Substitutions in a minibinder for a DUF6970 domain-containing protein

The target is a DUF6970 domain-containing protein from Bacteroidota.

Target sequence: MKRYIILIIGLSIVYISSCQKLNIEKGTPKCITSLIKDFDNSQNCMDSVNVKKYSFQGKIVYVFNPGICGADMTSEVVDYNCNSLGFLGGISGNTIINCEDFSHAKFESVTWEKK

Starting binder sequence: QRKYRRILKLMEKFLRLLDKDSRKFRRKFRRMLRRFRKAINKANNSNNPAKQYQAKQKLKSILSQMQQFIRQNPKGMRKPRRMLRKILREYRKQ

Modelled complex:
Amino acid sequence: MKRYIILIIGLSIVYISSCQKLNIEKGTPKCITSLIKDFDNSQNCMDSVNVKKYSFQGKIVYVFNPGICGADMTSEVVDYNCNSLGFLGGISGNTIINCEDFSHAKFESVTWEKK
Amino acid sequence: QRKYRRILKLMEKFLRLLDKDSRKFRRKFRRMLRRFRKAINKANNSNNPAKQYQAKQKLKSILSQMQQFIRQNPKGMRKPRRMLRKILREYRKQ
């Protein structure tokens, strides 16, 4: 009985885990999805690790937040073609991306968050 | 990751060229370079793609922070700025 239950649960887990593991917002560009997979696999922090979508300078951009487990962390800003636009935060507390303060960006959605 | 070790060596030279008035940034930058060195070593000792990604992302972040620091402190930065240009040229080689 337990072995058959484990097998049935195992099959269900495979399907559910595939969907839940990639809990990435629908419509996210494939190159961003690939970057999120690499980012997730590289993050040891489990607190406030996420990717957020913004509108900035007439373009959709993605901010990769590495969480709050370290000091002077940086968040990479990536356009929808996966070109790096630079890094927010760090030692100097940078707020400037492409010659403009990122506080002007409009938050759109959470693309992915680490759980 | 021989390229990353070469870049790290140039970044250490950049640190030595910074003015004494940049004491807080120099201390934090030195700490950041030590973490980058550790990330390079882990990437070289492992076939783990996550370790290789971490080293690359630390490099990109450090380059961005060096540029931001020079932008925010333009006075008396001729030698550090020249070294940063050399580092960026090394980074673009591929």
């Amino acid at each position: 009985m337990k072995r058959y239950i484990i097998l049935i649960i195992g099959l269900s887990i495979v399907y559910i885990s595939s969907c839940q593991k990639l809990n990435i917002e629908k419509g996210t560009p494939k190159c961003i999805t690939s970057l999120i997979k690499d980012f997730d696999n590289s993050q040891n922090c489990m607190d406030s690790v996420n990717v957020k979508k913004y509108s900035f300078q007439g373009k959709i951009v993605y901010v990769f937040n590495p969480g709050i487990c370290g000091a002077d962390m940086t968040s990479e800003v990536v356009d929808y073609n996966c070109n790096s636009l630079g890094f927010l935060g760090g030692i100097s507390g940078n707020t400037i991306i492409n010659c403009e303060d990122f506080s002007h960006a409009k938050f759109e959605s959470v693309t992915w968050e680490k759980k | 990751q021989r390229k990353y070790r070469r870049i790290l060596k140039l970044m250490e030279k950049f640190l030595r060229l910074l003015d004494k008035d940049s004491r807080k940034f120099r201390r934090k930058f030195r700490r950041m370079l030590r973490r980058f060195r550790k990330a390079i070593n882990k990437a070289n000792n492992s076939n783990n793609p996550a370790k290789q990604y971490q080293a690359k992302q630390k490099l990109k972040s450090i380059l961005s922070q060096m540029q931001q620091f020079i932008r925010q402190n333009p006075k008396g930065m001729r030698k550090p700025r020249r070294m940063l240009r050399k580092i960026l040229r090394e980074y673009r080689k591929q």

All structures and binding outcomes described here are computed predictions, and none comes from a measurement.

1. Would the Q65->S variant be a stronger or a weaker candidate than the starting design? Much weaker, the prediction says. Q65, in the binder's third helix, rests against target T74 and G90 and hydrogen bonds to the backbone of I91. With serine, the model finds no reliable binding position. Serine is still polar, but probably too short to reach that loop, so the starting design remains the current lead.

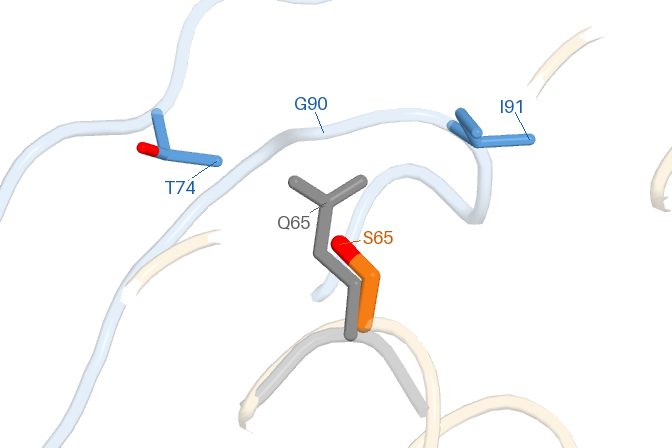
Q65->S is overlaid on the earlier pose near target T74, G90 and I91, with the old side chain gray, the new one orange and target residues blue. Only one of the repeated predictions is pictured each time, with dashes for its possible hydrogen bonds; the discussion ignores those that don't recur across predictions.

2. Before K60->D goes on the order sheet, does it hurt binding? Yes, predicted binding suffers severely. Binder K60, also in the third helix, forms a salt bridge with target E76 and lies against F87. The aspartate variant has no dependable pose. It likely trades attraction to E76 for repulsion, and it lacks lysine's long carbon chain for covering the aromatic ring.

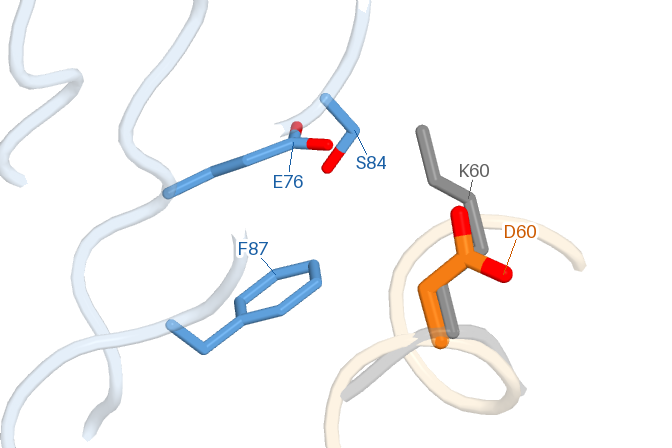
K60->D is overlaid on the earlier pose beside target E76, S84 and F87.

3. In short, what is the expected effect of Y53->A? It is expected to diminish binding greatly. Binder Y53, early in the third helix, leans on a target helix at D38, F39 and S42. Alanine leaves only a methyl group to cover that surface, which may explain why the model can no longer place the binder with confidence.

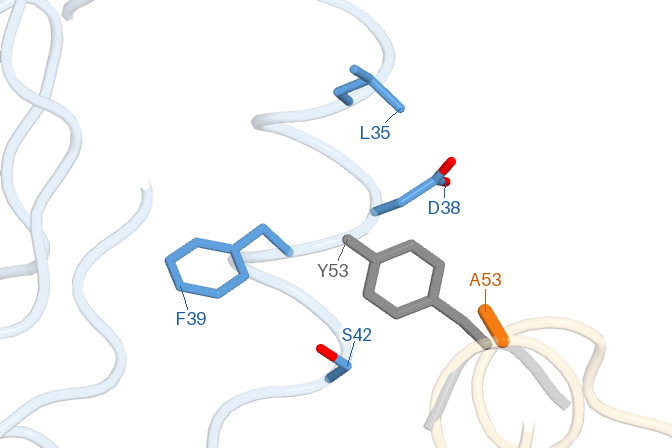
Y53->A is overlaid on the earlier pose beside target L35, D38, F39 and S42.

4. How does Y53->L look for binding? Poor, with a steep predicted decline. Leucine offers target D38, F39 and S42 more hydrophobic bulk than alanine does, yet no convincing complex emerges. This patch seems to need something particular to tyrosine, perhaps its reach or its broad, flat ring.

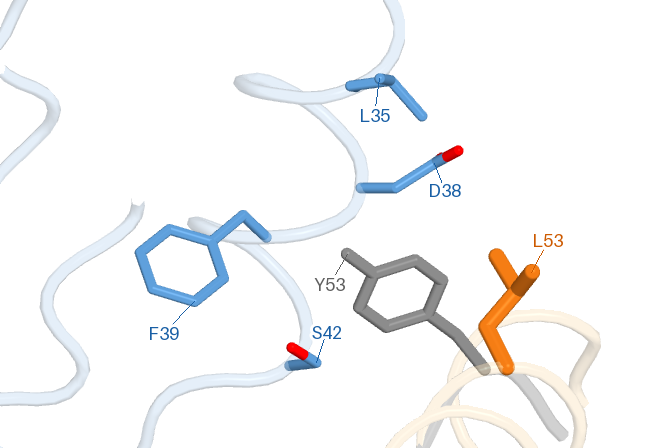
Y53->L is overlaid on the earlier pose beside target L35, D38, F39 and S42.

5. How does Q68->N affect the favorability of binding? It goes up in the prediction. Binder Q68, farther along the third helix, hydrogen bonds to the backbone of target F87 and sits against N94. Asparagine carries the same amide on a shorter chain, and it stays against N94 while losing the hydrogen bond. The contacts do not explain the gain, though a less flexible side chain may cost less to hold in place. This variant becomes the current lead.

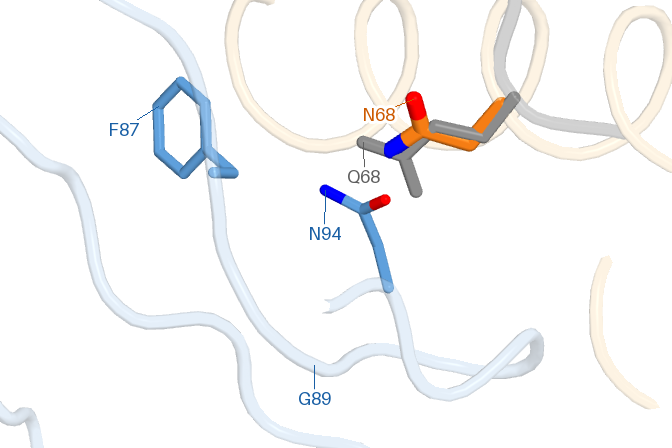
Q68->N is shown with target F87, G89 and N94.

6. Is the S61->G variant a stronger or a weaker candidate than the current lead? Far weaker, according to the model. Binder S61, midway along the third helix, hydrogen bonds to target T74 and nestles against F87. With glycine, the binder's placement becomes uncertain. Losing the side chain removes the hydroxyl that pairs with T74, and glycine's flexibility may also loosen the helix.

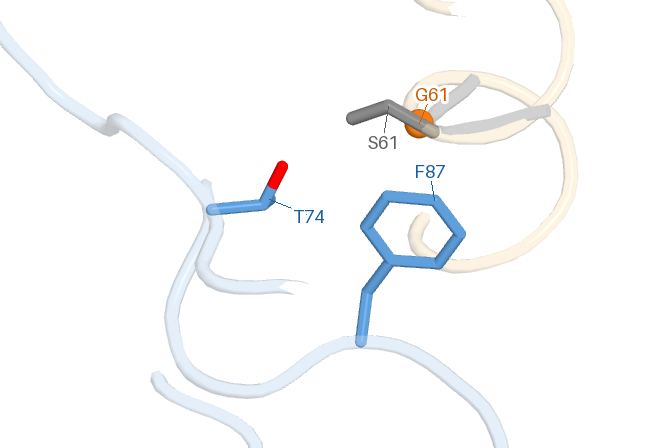
S61->G is overlaid on the earlier pose beside target T74 and F87.

7. Would F25->H hurt binding? Yes, binding is predicted to suffer. F25, in the binder's second helix, lies against I91 in a target loop. Histidine keeps that contact, while binder F29 also comes to meet I91 and binder Q72 gains a hydrogen bond to the backbone of target S92. These additions do not make up for the change, possibly because a smaller, more polar ring is a poorer partner for isoleucine.

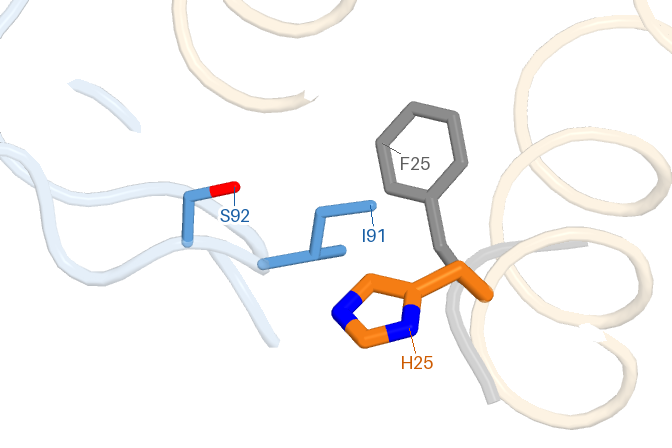
F25->H is shown with target I91 and S92.

8. What effect should we expect from F69->G? It is expected to diminish binding. Binder F69, in the third helix, only grazes target S92, and glycine does the same, so the target contacts do not account for the decline. The cause may lie within the binder, where exchanging a large ring for glycine could weaken the helix or its packing.

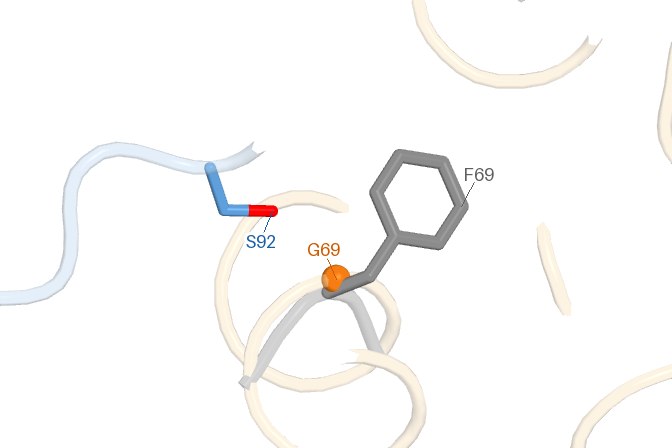
F69->G is shown with target S92.

9. How does S61->A look? Poor, as modelled binding deteriorates sharply. The binder shifts on the target, and A61 ends up against target D38, whereas serine engages T74 and F87. Binder Y53 loses touch with target D38 and S42, and binder Q57 loses its hydrogen bond to target E76. Alanine suits helices well, so its sharing glycine's fate suggests that the serine hydroxyl helps set the binder's position.

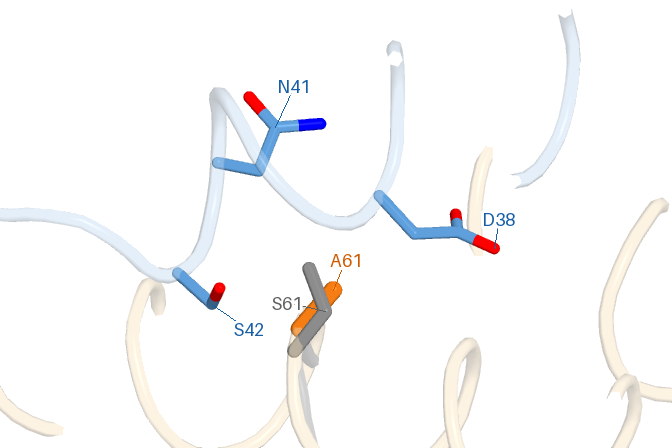
S61->A is shown near target D38, N41 and S42, with the old binder overlaid on the new pose.

10. Does K28->F make binding more or less favorable? Predicted favorability goes down a long way. Binder K28, in the second helix, forms a salt bridge with target D72 and lies along both D72 and I91. The phenylalanine variant yields no trustworthy pose. Its ring might suit I91, but it has no charge to offer D72, which is a plausible source of the loss.

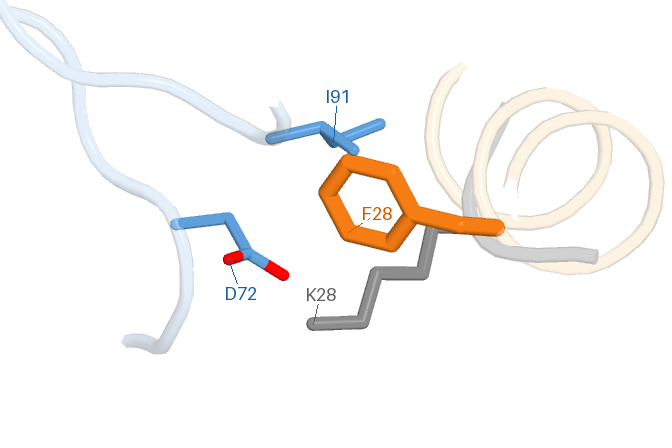
K28->F is overlaid on the earlier pose beside target D72 and I91.

11. Would K60->A give a stronger or a weaker candidate? A much weaker one, by prediction. Alanine can neither pair with target E76 nor stretch across F87 as the binder's lysine does, and the model settles on no clear arrangement. Since alanine is uncharged, repulsion is unlikely to be the whole story for the earlier aspartate. The lysine itself appears to be needed, for its charge, its length or both.

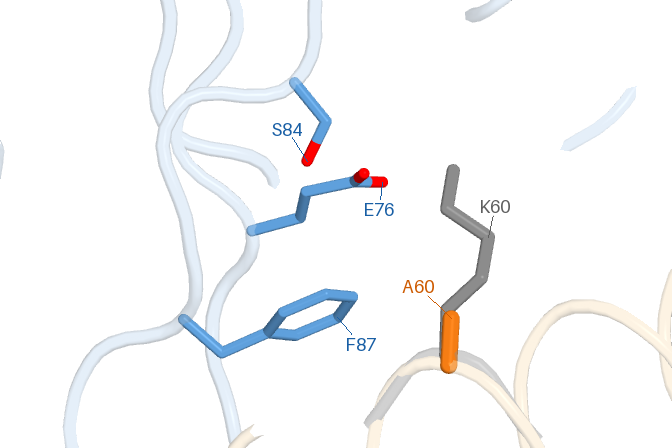
K60->A is overlaid on the earlier pose beside target E76, S84 and F87.

12. Before we order Q54->S, does it hurt binding? No, it is essentially neutral in the model. Binder Q54, next to Y53 in the third helix, touches target S42 and hydrogen bonds to its backbone. Serine makes no consistent contact with the target, which suggests that the glutamine's interactions contribute little overall. With nothing gained, the current lead keeps Q54.

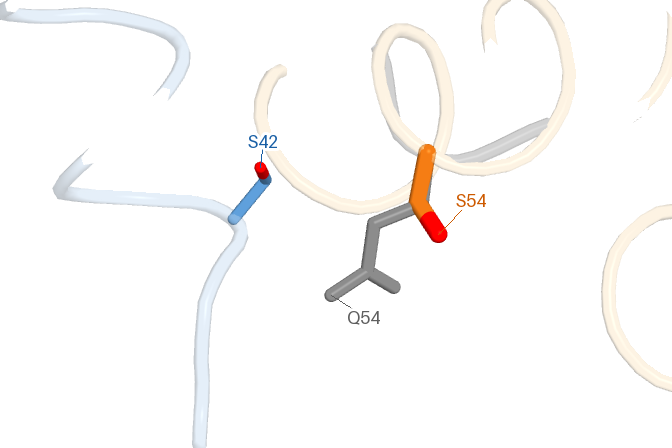
Q54->S is shown with target S42.

13. What is the expected effect of Y53->L now that the binder carries N68? It is expected to weaken binding drastically, as before. Replacing the tyrosine that covers target D38, F39 and S42 again leaves the pose unresolved. The improvement at binder position 68 apparently cannot compensate for losing this ring near the other end of the helix.

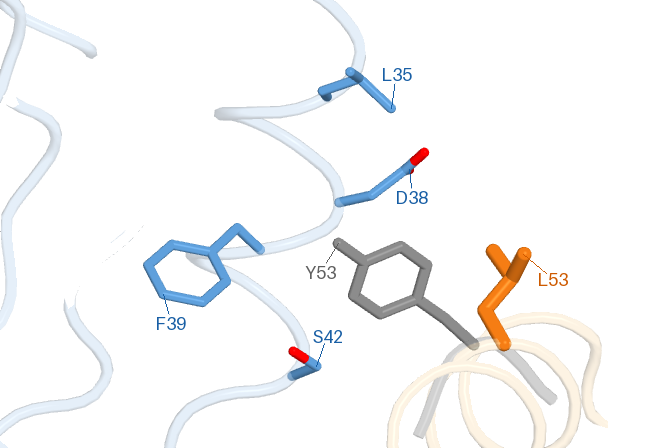
Y53->L is overlaid on the current lead's pose beside target L35, D38, F39 and S42.

14. How does Q72->E look for binding? Poor, since predicted binding deteriorates. Binder Q72, late in the third helix, only brushes target S92 and N94, and glutamate just brushes S92. Such faint contacts explain little. Glutamate is close to glutamine in shape, so its negative charge or its inability to donate a side-chain hydrogen bond may be responsible.

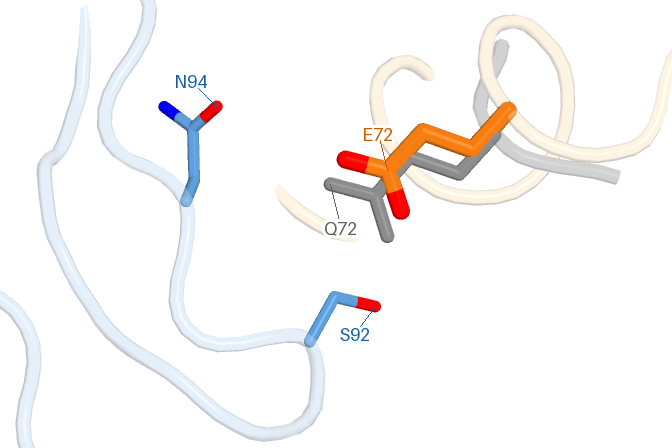
Q72->E is shown with target S92 and N94.

15. What happens to the favorability of binding with K28->V? It falls steeply in the prediction. Binder V28 still meets target I91, but lysine's packing and salt bridge with target D72 are gone. Large and small hydrophobic residues have now both fared badly here, which points to the long, positively charged side chain reaching D72 as the feature that matters.

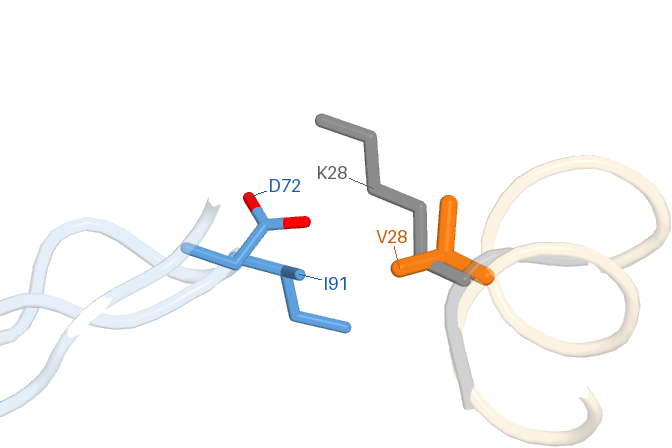
K28->V is shown with target D72 and I91.

16. Is Q65->S a stronger or a weaker candidate when made in the current lead? Far weaker, the model indicates. As in the starting design, the serine variant has no credible pose. The repeat supports the idea that the binder needs glutamine's length to lie across target T74 and G90 and bring a polar group to the backbone of I91.

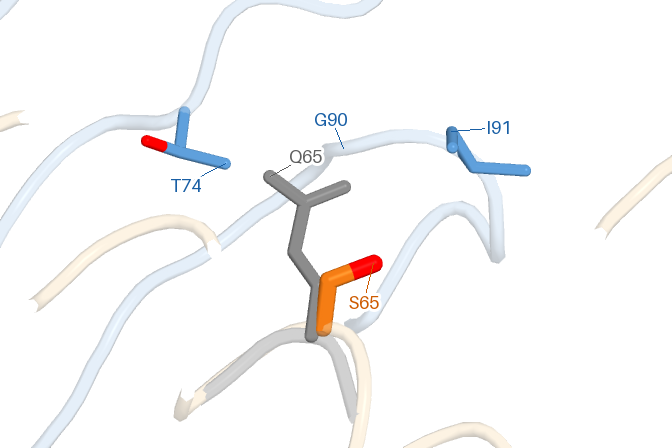
Q65->S is overlaid on the current lead's pose beside target T74, G90 and I91.

17. Would ordering Q57->R cost us any binding? No, it is predicted to help. Binder Q57, between Y53 and S61 on the third helix, hydrogen bonds to target E76. Arginine instead lies against target F39 and F87 and hydrogen bonds to the backbones of target F64 and T74. Meanwhile, binder A50 gains contact with target S42, and binder Q54 loses its hydrogen bond to that residue's backbone. Arginine probably fits because its long chain and flat tip can cover aromatic rings while donating hydrogen bonds to backbone oxygens. This variant, carrying both R57 and N68, becomes the current lead.

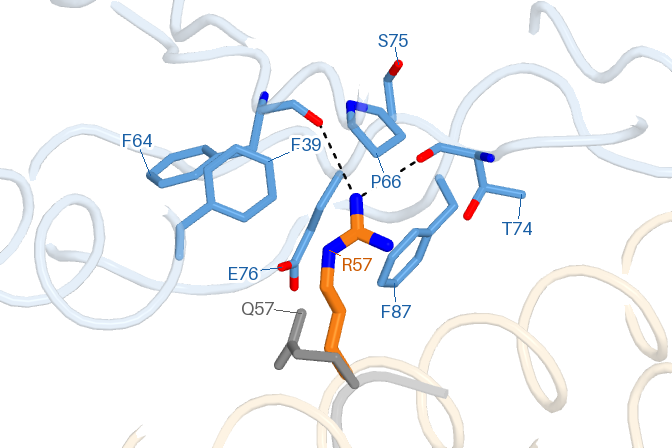
Q57->R is shown with target F39, F64, T74, E76 and F87 among the surrounding residues.

18. What is S61->G expected to do with R57 in place? It is expected to diminish binding greatly. A pose is found this time, but binder G61 hardly reaches target F87 and lacks serine's hydrogen bond to T74. Binder R57 gains a salt bridge with target E76, binder Q65 meets target G90, and binder Q72 hydrogen bonds to the backbone of target S92, while binder A50 loses contact with target S42. The new interactions seem unable to replace the serine.

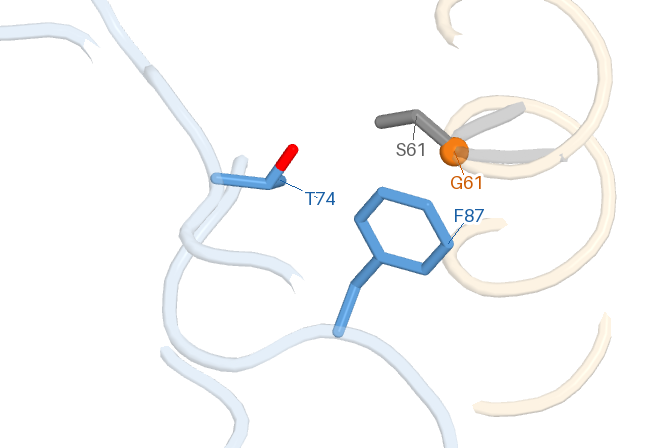
S61->G is shown with target T74 and F87.

19. How does Q54->M look? Unremarkable, with predicted binding about the same. In the current lead, binder Q54 simply rests against target S42, and methionine does likewise. Together with the earlier serine result, this suggests that the position tolerates changes in both size and polarity. The substitution is not carried forward.

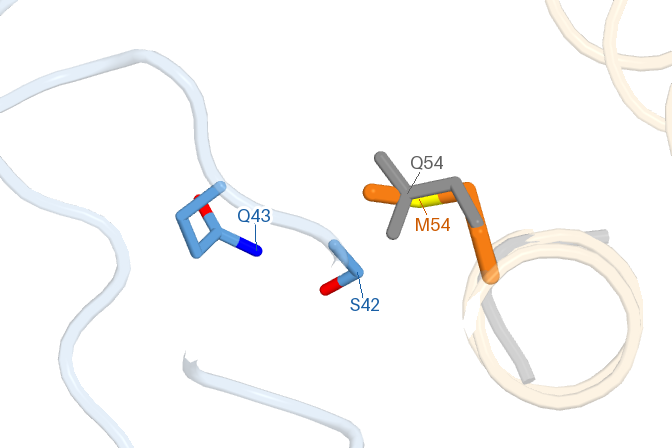
Q54->M is shown with target S42 and Q43.

The best design overall is the starting binder with Q68->N and Q57->R. It has a confidently modelled interface and is predicted to bind far better than the start.

Final binder sequence: QRKYRRILKLMEKFLRLLDKDSRKFRRKFRRMLRRFRKAINKANNSNNPAKQYQAKRKLKSILSQMQNFIRQNPKGMRKPRRMLRKILREYRKQ

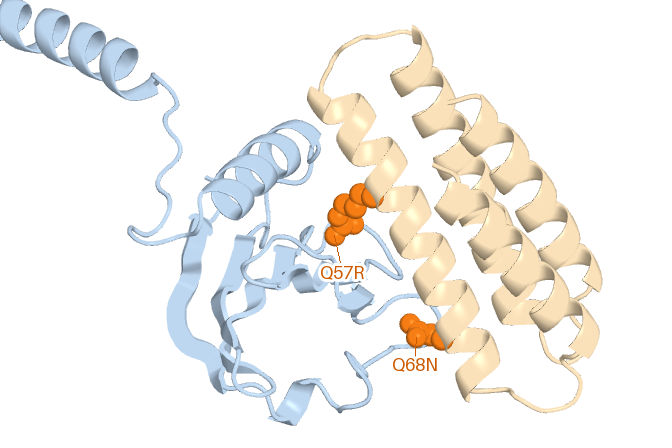
The whole final complex is shown with the target pale blue, the binder pale orange and the side chains that differ from the start as orange spheres.

What does this target want from a binder? The predictions favor a helix running from the target's D38 to S42 patch, across F87, to the loop around I91 and N94. Along that helix, they favor tyrosine at binder position 53 against target D38, F39 and S42, and arginine at 57 to join aromatic packing with backbone hydrogen bonds. They also favor lysine at 60 for target E76 and F87, serine's small hydroxyl-bearing side chain at 61 for target T74, and glutamine at 65 to reach the backbone of target I91. At 68, asparagine is preferred to glutamine beside target N94.

From the binder's second helix, the predictions favor lysine at 28 facing target D72, and phenylalanine over histidine at 25 against target I91. In the final model, binder M32 also meets target I91, binder A50 meets target N41 and S42, binder S64 meets target F87, and binder R71 hydrogen bonds to target N94 and rests on I96. None of these binder positions is varied here, so their importance is untested.

The largest predicted losses come from replacing the binder's K28 or K60 with uncharged or, at 60, acidic residues, from shrinking Y53 or Q65, and from removing the hydroxyl of S61. The predictions also disfavor glycine at 69 and glutamate at 72, although those positions have little contact with the target. Position 54 appears forgiving, with serine and methionine each doing about as well as glutamine.